Side-chain changes in a nanobody directed at TusB

The target was TusB, a sulfurtransferase complex subunit from Aeromonadaceae. Its site comprised a largely nonpolar helical face with an acidic residue at one end, together with an adjoining strand and loops. All structures and binding effects described here were computed, and none was measured.

Target sequence: MLHIVQDSPFSHLTLDQALSYLGEQDQLLLMGDAVIAASTANGNDALTRLAGQQLLYVSLPDLEARGLKAQCGQAVDDAGLIALVAKQGSPLTW

Starting nanobody: QVQLQESGGGLVQAGGSLRLSCAASGSIESNNFVGWYRQAPGKQREFVAISRSGATGYAGSVKGRFTISRDNAKNTVYLQMNSLEPEDTAVYYCNVFIGGRFYWGQGTQVTVSA

A model of the two together, with the target as the first chain:
């Protein structure tokens, strides 16, 4: 199952809620302001574990719009975003 | 809250064409995901086509025959279906991703006779 988080980790707890709800093989996509969570050196331990399992994706257009680089996870362009969302059909959004 | 209404389904002979429309009650922007899915009786809903920011993706079984498009000024998503086969028979659903949520239409029936 794909989970999508778009809210800033500084103003919302939606990322923490999504992380607590993930099943064993669930994937997480960070879009919008949520890409900030993958760009910090003090990254979330759960995000680091997901990235090590190749289950974390980060929107490259949203990183570039904010002048950020992902410190963990796989940055994906528009084609990659299309592929992730197409595969899931009905991802969970937080 | 966005409501979606599909139209354009019907009965068509194999080899024929149909164009599905999906009218949205809210604005659709180029960076919103829009897509088409289908469900045949007794089967799971399956991916057909998706689009965002000019990028498109298709299920292998429809690539080259189906084309997703949109008219954002009319808040409408389209699926052009050419060279239809009996295996394309299903209820077709559009969806859009707006405001952090996926919205689904109620579906339109497409039936392709041999």
């Amino acid at each position: 199952m794909l989970h999508i988080v778009q809210d800033s980790p500084f103003s919302h707890l939606t990322l923490d809620q999504a992380l607590s709800y993930l099943g064993e093989q669930d994937q997480l996509l960070l879009m919008g302001d949520a890409v900030i969570a993958a760009s910090t050196a003090n990254g979330n331990d759960a995000l680091t574990r997901l990235a090590g399992q190749q289950l974390l994706y980060v929107s490259l257009p949203d990183l570039e719009a904010r002048g950020l680089k992902a410190q963990c996870g796989q940055a994906v362009d528009d084609a990659g975003l299309i592929a992730l969302v197409a595969k899931q059909g009905s991802p969970l959004t937080w | 809250q966005v409501q979606l209404q599909e139209s354009g389904g019907g009965l068509v002979q194999a080899g024929g064409s149909l164009r599905l429309s999906c009218a949205a009650s809210g604005s659709i922007e180029s960076n919103n995901f829009v897509g088409w899915y289908r469900q045949a009786p007794g089967k799971q809903r399956e991916f057909v086509a998706i689009s965002r920011s000019g990028a498109t993706g298709y299920a292998g079984s429809v690539k080259g025959r189906f084309t997703i498009s949109r008219d954002n000024a009319k808040n409408t998503v389209y699926l052009q279906m050419n060279s239809l086969e009996p295996e394309d028979t299903a209820v077709y659903y559009c969806n859009v991703f707006i405001g952090g949520r996926f919205y689904w239409g109620q579906g339109t029936q497409v039936t392709v006779s041999a």

Numbering runs sequentially along each chain and follows no antibody scheme. The binder's CDR1 and CDR2 faced the target helix bearing D78, L81, I82, V85 and A86, while CDR3 lay against target I4, Q6, P91 and T93. The starting design was the first running best.

Trial 1. The changes were F33→Y in CDR1 and G100→P in CDR3. F33 had rested against target M31, L81, I82 and V85, and the G100 backbone had hydrogen-bonded to target T93. Predicted binding was down against the running best. No reliable bound structure emerged. A hydroxyl may suit the nonpolar patch poorly, and proline restricts the backbone and lacks an amide hydrogen, so either change could have been responsible.

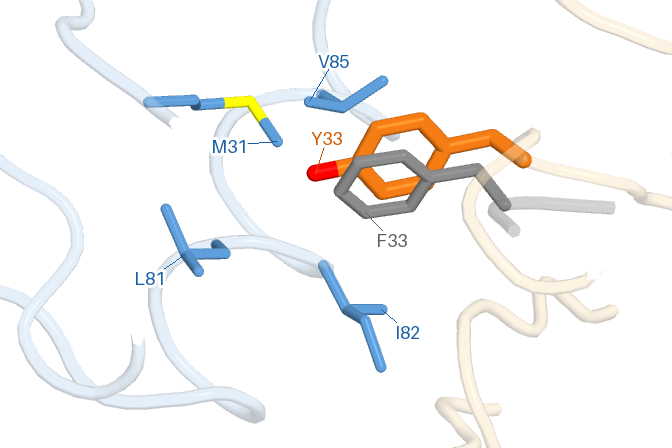
F33→Y near target M31, L81, I82 and V85, with the old side chain gray, the new one orange and target residues blue. Each close-up shows one of several predicted models, with close polar atoms joined by dashes; the text follows the consensus of the predictions, so the two can differ.

Trial 2. F33→Y, at the same nonpolar patch, was paired with G57→N in CDR2, where glycine had grazed target I82. After these changes, the binder was predicted to bind more loosely. Its placement was again uncertain. Tyrosine was common to both trials and thus the likelier cause, although it was not tested alone.

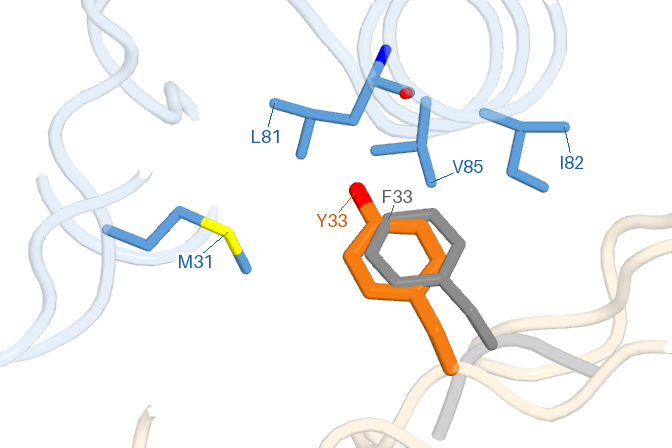
F33→Y with target M31, L81, I82 and V85.

Trial 3. CDR3 received G100→N and F102→I. G100 had made its backbone bond to target T93, and F102 had covered target I4, V85, P91 and T93. The pair was predicted to leave binding about the same and was not kept. N100 preserved the backbone bond and added hydrogen bonds to target D7 and the backbone of W94, which it also leaned against. I102 reached only P91 and T93, while binder R52 lost target I82 and binder F97 lost Q6 and T93. Polar gains may have offset the reduced packing.

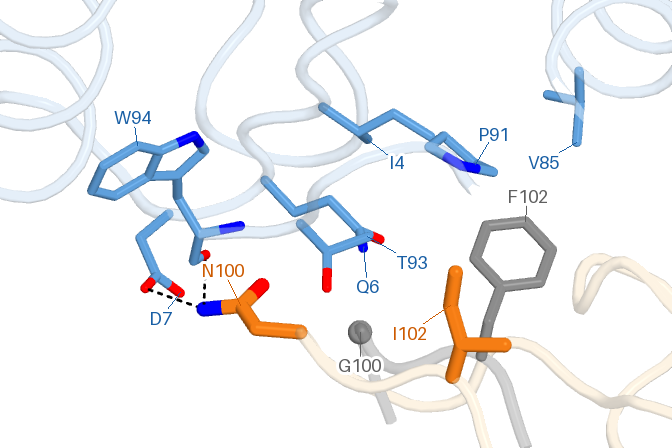
G100→N and F102→I with target I4, Q6, D7, V85, P91, T93 and W94.

Trial 4. F33→T replaced the ring at the nonpolar patch, and S53→K replaced a CDR2 serine that had brushed target D78. Computed binding fell relative to the running best. The complex could not be modelled with confidence. Threonine was probably too small and polar to cover the patch, though the lysine's share was unknown.

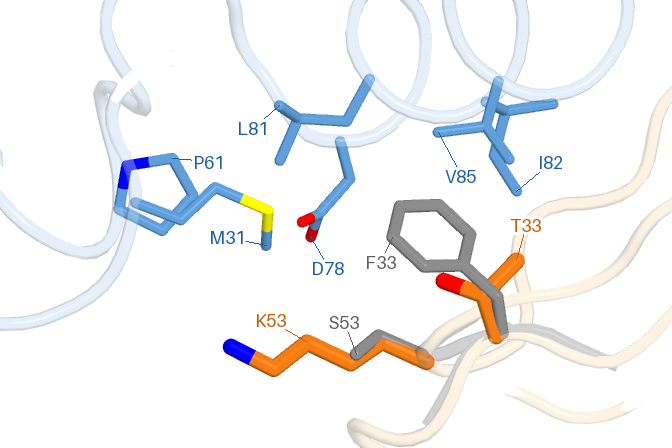
F33→T and S53→K, superposed on the earlier design's pose, with target M31, P61, D78, L81, I82 and V85.

Trial 5. CDR2 received S53→R and G54→T. S53 had only skimmed target D78, and G54 had made no persistent contact. With these changes, the binder was predicted to bind more tightly, and it became the running best. R53 lay against D78 and formed a salt bridge with it, T54 still had no stable partner, and binder R52 lost its contact with target I82. The longer, positive side chain plausibly explained the gain, but an effect of T54 on loop shape could not be excluded.

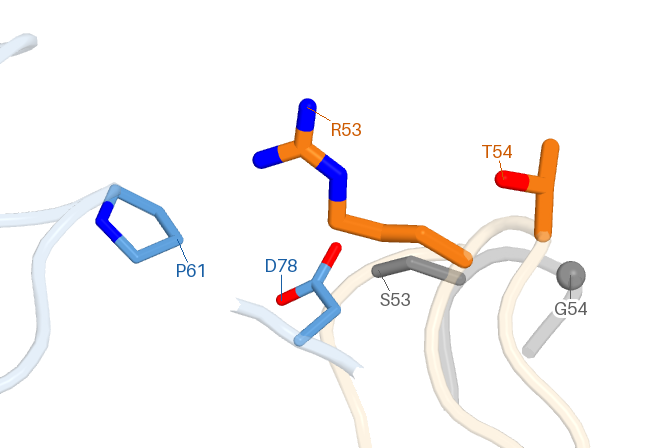
S53→R and G54→T with target P61 and D78.

Trial 6. G57→A altered the glycine at the edge of target I82, and F97→G removed a CDR3 ring that had lain against target Q6 and T93. The changes were predicted to make little difference to binding and were dropped. A57 remained marginal, G97 made no lasting contact, and binder F102 regained a contact with target I4. The ring at 97 appeared dispensable, perhaps because its partners were polar.

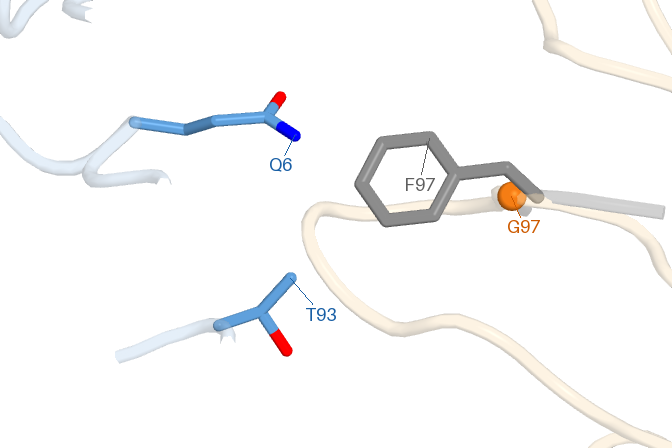
F97→G with target Q6 and T93.

Trial 7. The changes were R52→M in CDR2 and F102→L. R52 had formed a salt bridge with target D78, and F102 had contacted target V85, P91 and T93. Predicted binding was flat, and the running best stood. M52 settled against D78, L81 and I82, whereas L102 only brushed S90, P91 and T93. Binder A55 gained target I82, binder F97 gained I4, and binder R53 lost its packing against D78. New nonpolar contacts may have compensated for the lost salt bridge and ring.

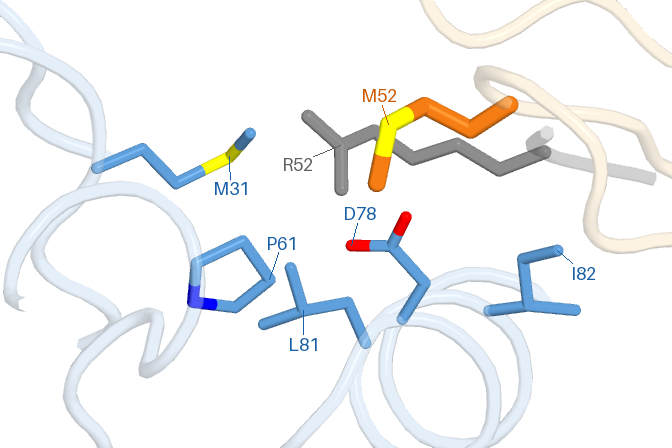
R52→M with target M31, P61, D78, L81 and I82.

Trial 8. F33→W and R52→W replaced the ring at the nonpolar patch and an arginine paired with target D78. The resulting binder was expected to bind far more loosely. No dependable binding mode was found. Two bulky indoles may have crowded the target helix.

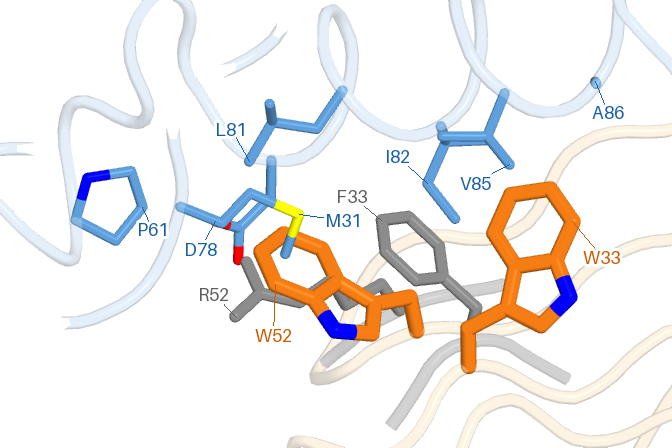
F33→W and R52→W with target M31, P61, D78, L81, I82, V85 and A86.

Trial 9. G57→D and F97→E introduced acids where glycine had grazed target I82 and phenylalanine had met target Q6 and T93. The pair was predicted to help binding and was carried forward. D57 stayed peripheral to I82 and E97 touched Q6 only lightly, while binder F102 regained target I4 and framework W104 regained target G89. The new side chains' own contacts did not explain the improvement, which may have reflected better seating of other residues.

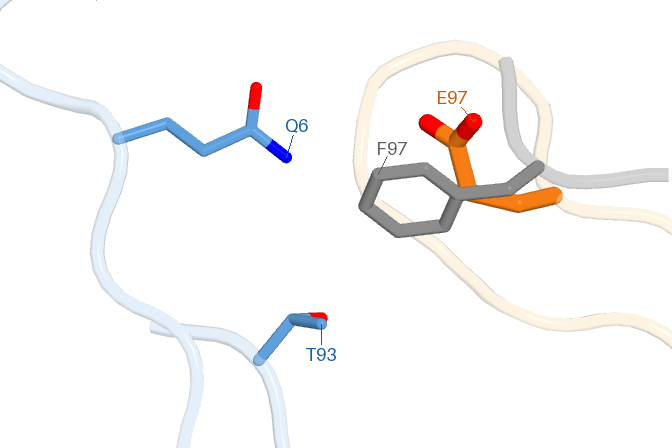
F97→E with target Q6 and T93.

Trial 10. CDR2 received I50→L and S51→N. I50 had sat against target I82, V85 and A86, and S51 had been in slight contact with I82. Modelled binding was down against the running best. Both new residues kept the same partners, so the contacts offered no explanation. Leucine's different branching or a shift in the loop may have worsened the fit.

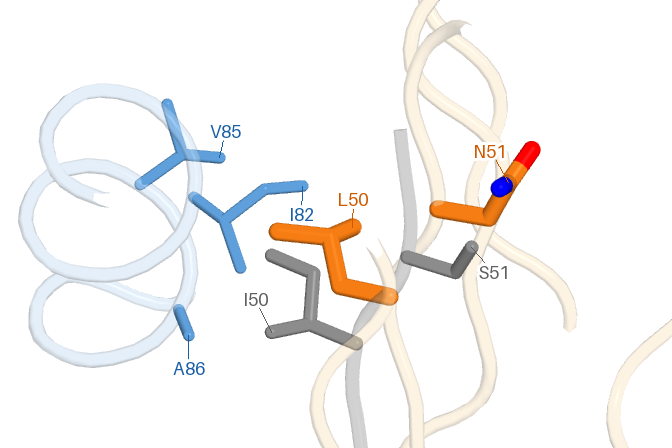
I50→L and S51→N with target I82, V85 and A86.

Trial 11. R53→Q alone replaced an arginine that had both lain against target D78 and formed a salt bridge with it. After this change, the binder was predicted to bind about as before, and R53 was retained. Q53 kept the packing without the salt bridge. Close contact with D78 therefore seemed to matter more than charge here, perhaps because binder R52 already supplied a counter-charge.

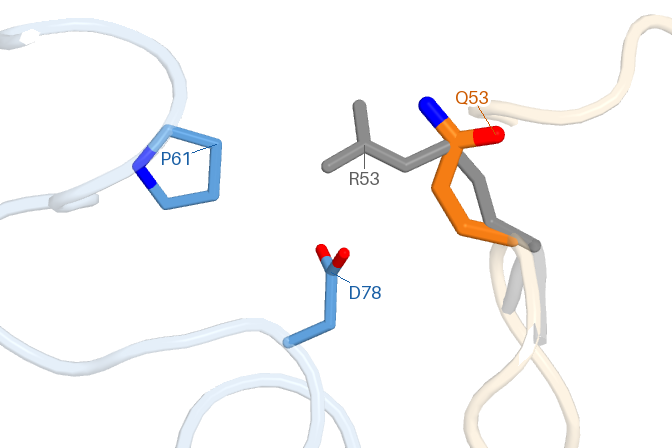
R53→Q with target P61 and D78.

Trial 12. F33→R replaced the ring at the nonpolar patch, and T56→L replaced a CDR2 residue on the fringe of target I82. The pair was predicted to hurt binding severely. The binder could not be placed reliably. Burying a charge among hydrophobic side chains was the more probable cause, although L56 was not examined separately.

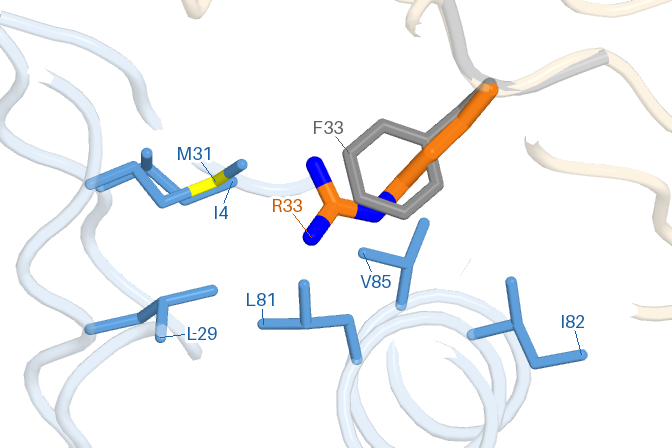
F33→R, superposed on the earlier design's pose, with target I4, L29, M31, L81, I82 and V85.

Trial 13. R53→K and T56→S altered an arginine engaged with target D78 and the threonine grazing target I82. Predicted binding declined against the running best. K53 only skimmed D78, and S56 lost regular contact with the target. Framework Y37 gained a hydrogen bond to the backbone of target G89, while binder W104 lost contact with that residue. Positive charge alone apparently did not secure contact with D78, though S56 may have shared the cost.

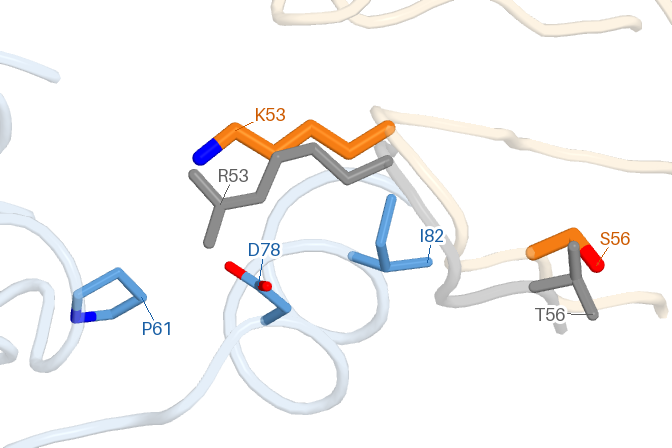
R53→K and T56→S with target P61, D78 and I82.

Trial 14. R52→W and R53→P replaced both arginines that had formed salt bridges with target D78. After these changes, the binder was expected to bind much more loosely. No trustworthy complex was obtained. Losing one bridge had been tolerated in trials 7 and 11, but losing both, with added bulk and a constrained backbone, may have disrupted the fit of CDR2.

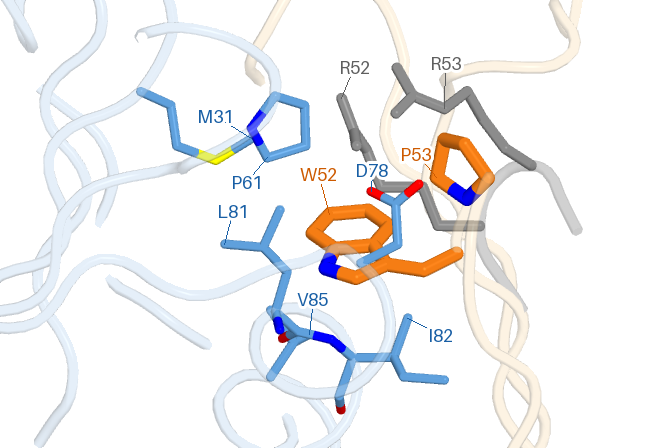
R52→W and R53→P, superposed on the earlier design's pose, with target M31, P61, D78, L81, I82 and V85.

Trial 15. G100→K alone added a side chain where only the backbone had bonded to target T93. It was predicted to help binding greatly, and the variant became the running best. K100 kept that bond, lay along target Q6 and formed a salt bridge with target D7. The gain belonged to this change, probably because lysine reached an unused negative charge without sacrificing the backbone contact.

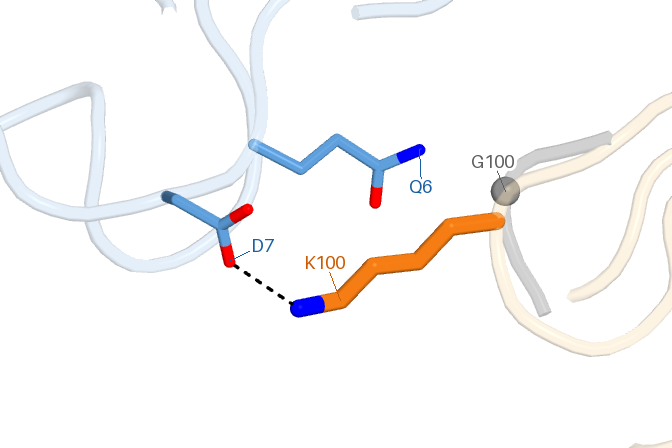
G100→K with target Q6 and D7.

Trial 16. F33→L and R53→K replaced the ring at the nonpolar patch and an arginine paired with target D78. Computed binding was far down against the running best. The bound arrangement was uncertain. Since K53 had still allowed a defined complex in trial 13, leucine was the likelier disruptor, suggesting that hydrophobicity without the ring's shape was insufficient.

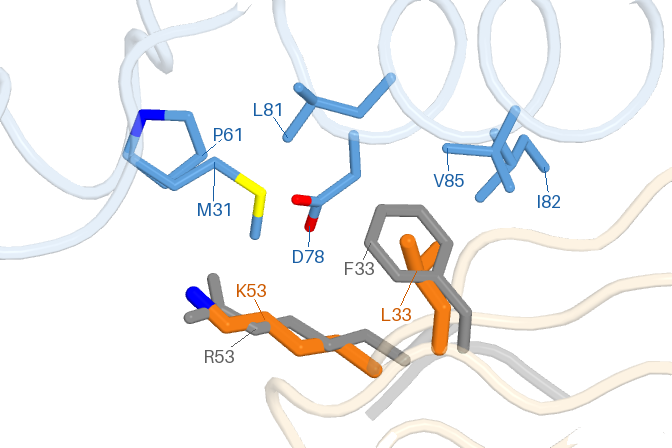
F33→L and R53→K with target M31, P61, D78, L81, I82 and V85.

The best design overall came from trial 15 and carried S53→R, G54→T, G57→D, F97→E and G100→K. It was predicted to bind far better than the start, with a confidently modelled interface.

Final nanobody: QVQLQESGGGLVQAGGSLRLSCAASGSIESNNFVGWYRQAPGKQREFVAISRRTATDYAGSVKGRFTISRDNAKNTVYLQMNSLEPEDTAVYYCNVEIGKRFYWGQGTQVTVSA

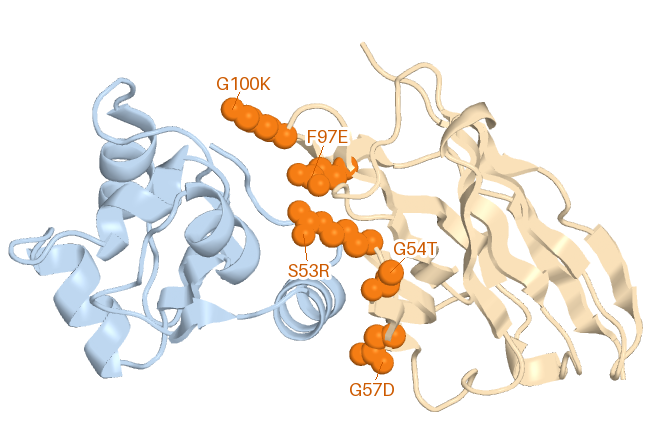
The final complex, with the target pale blue, the binder pale orange and side chains differing from the start as orange spheres.

The predictions favored a close-fitting nonpolar core on the target helix, with binder F33 against M31, L81, I82 and V85, and binder I50 and F47 extending the cover to A86. Binder F102 covered target I4, V85, P91 and T93, although smaller aliphatic residues were tolerated there alongside other changes. Framework Y37 and W104 met the target around G89.

Around this core, the predictions favored long side chains reaching the target's acids. The clearest case was binder K100, which paired with D7 while keeping its backbone bond to T93. Arginines at binder 52 and 53 suited target D78, with glutamine an acceptable substitute at 53. Binder position 97 needed no ring, and its glutamate hydrogen-bonded to target Q6 in the final model.

The predictions argued most consistently against replacing binder F33, whether with a smaller, larger, polar or charged residue. They also disfavored variants carrying tryptophan at 52, lysine at 53, proline at 53 or 100, or I50→L with S51→N. Each of these warnings rested on paired changes, so individual responsibility remained an inference.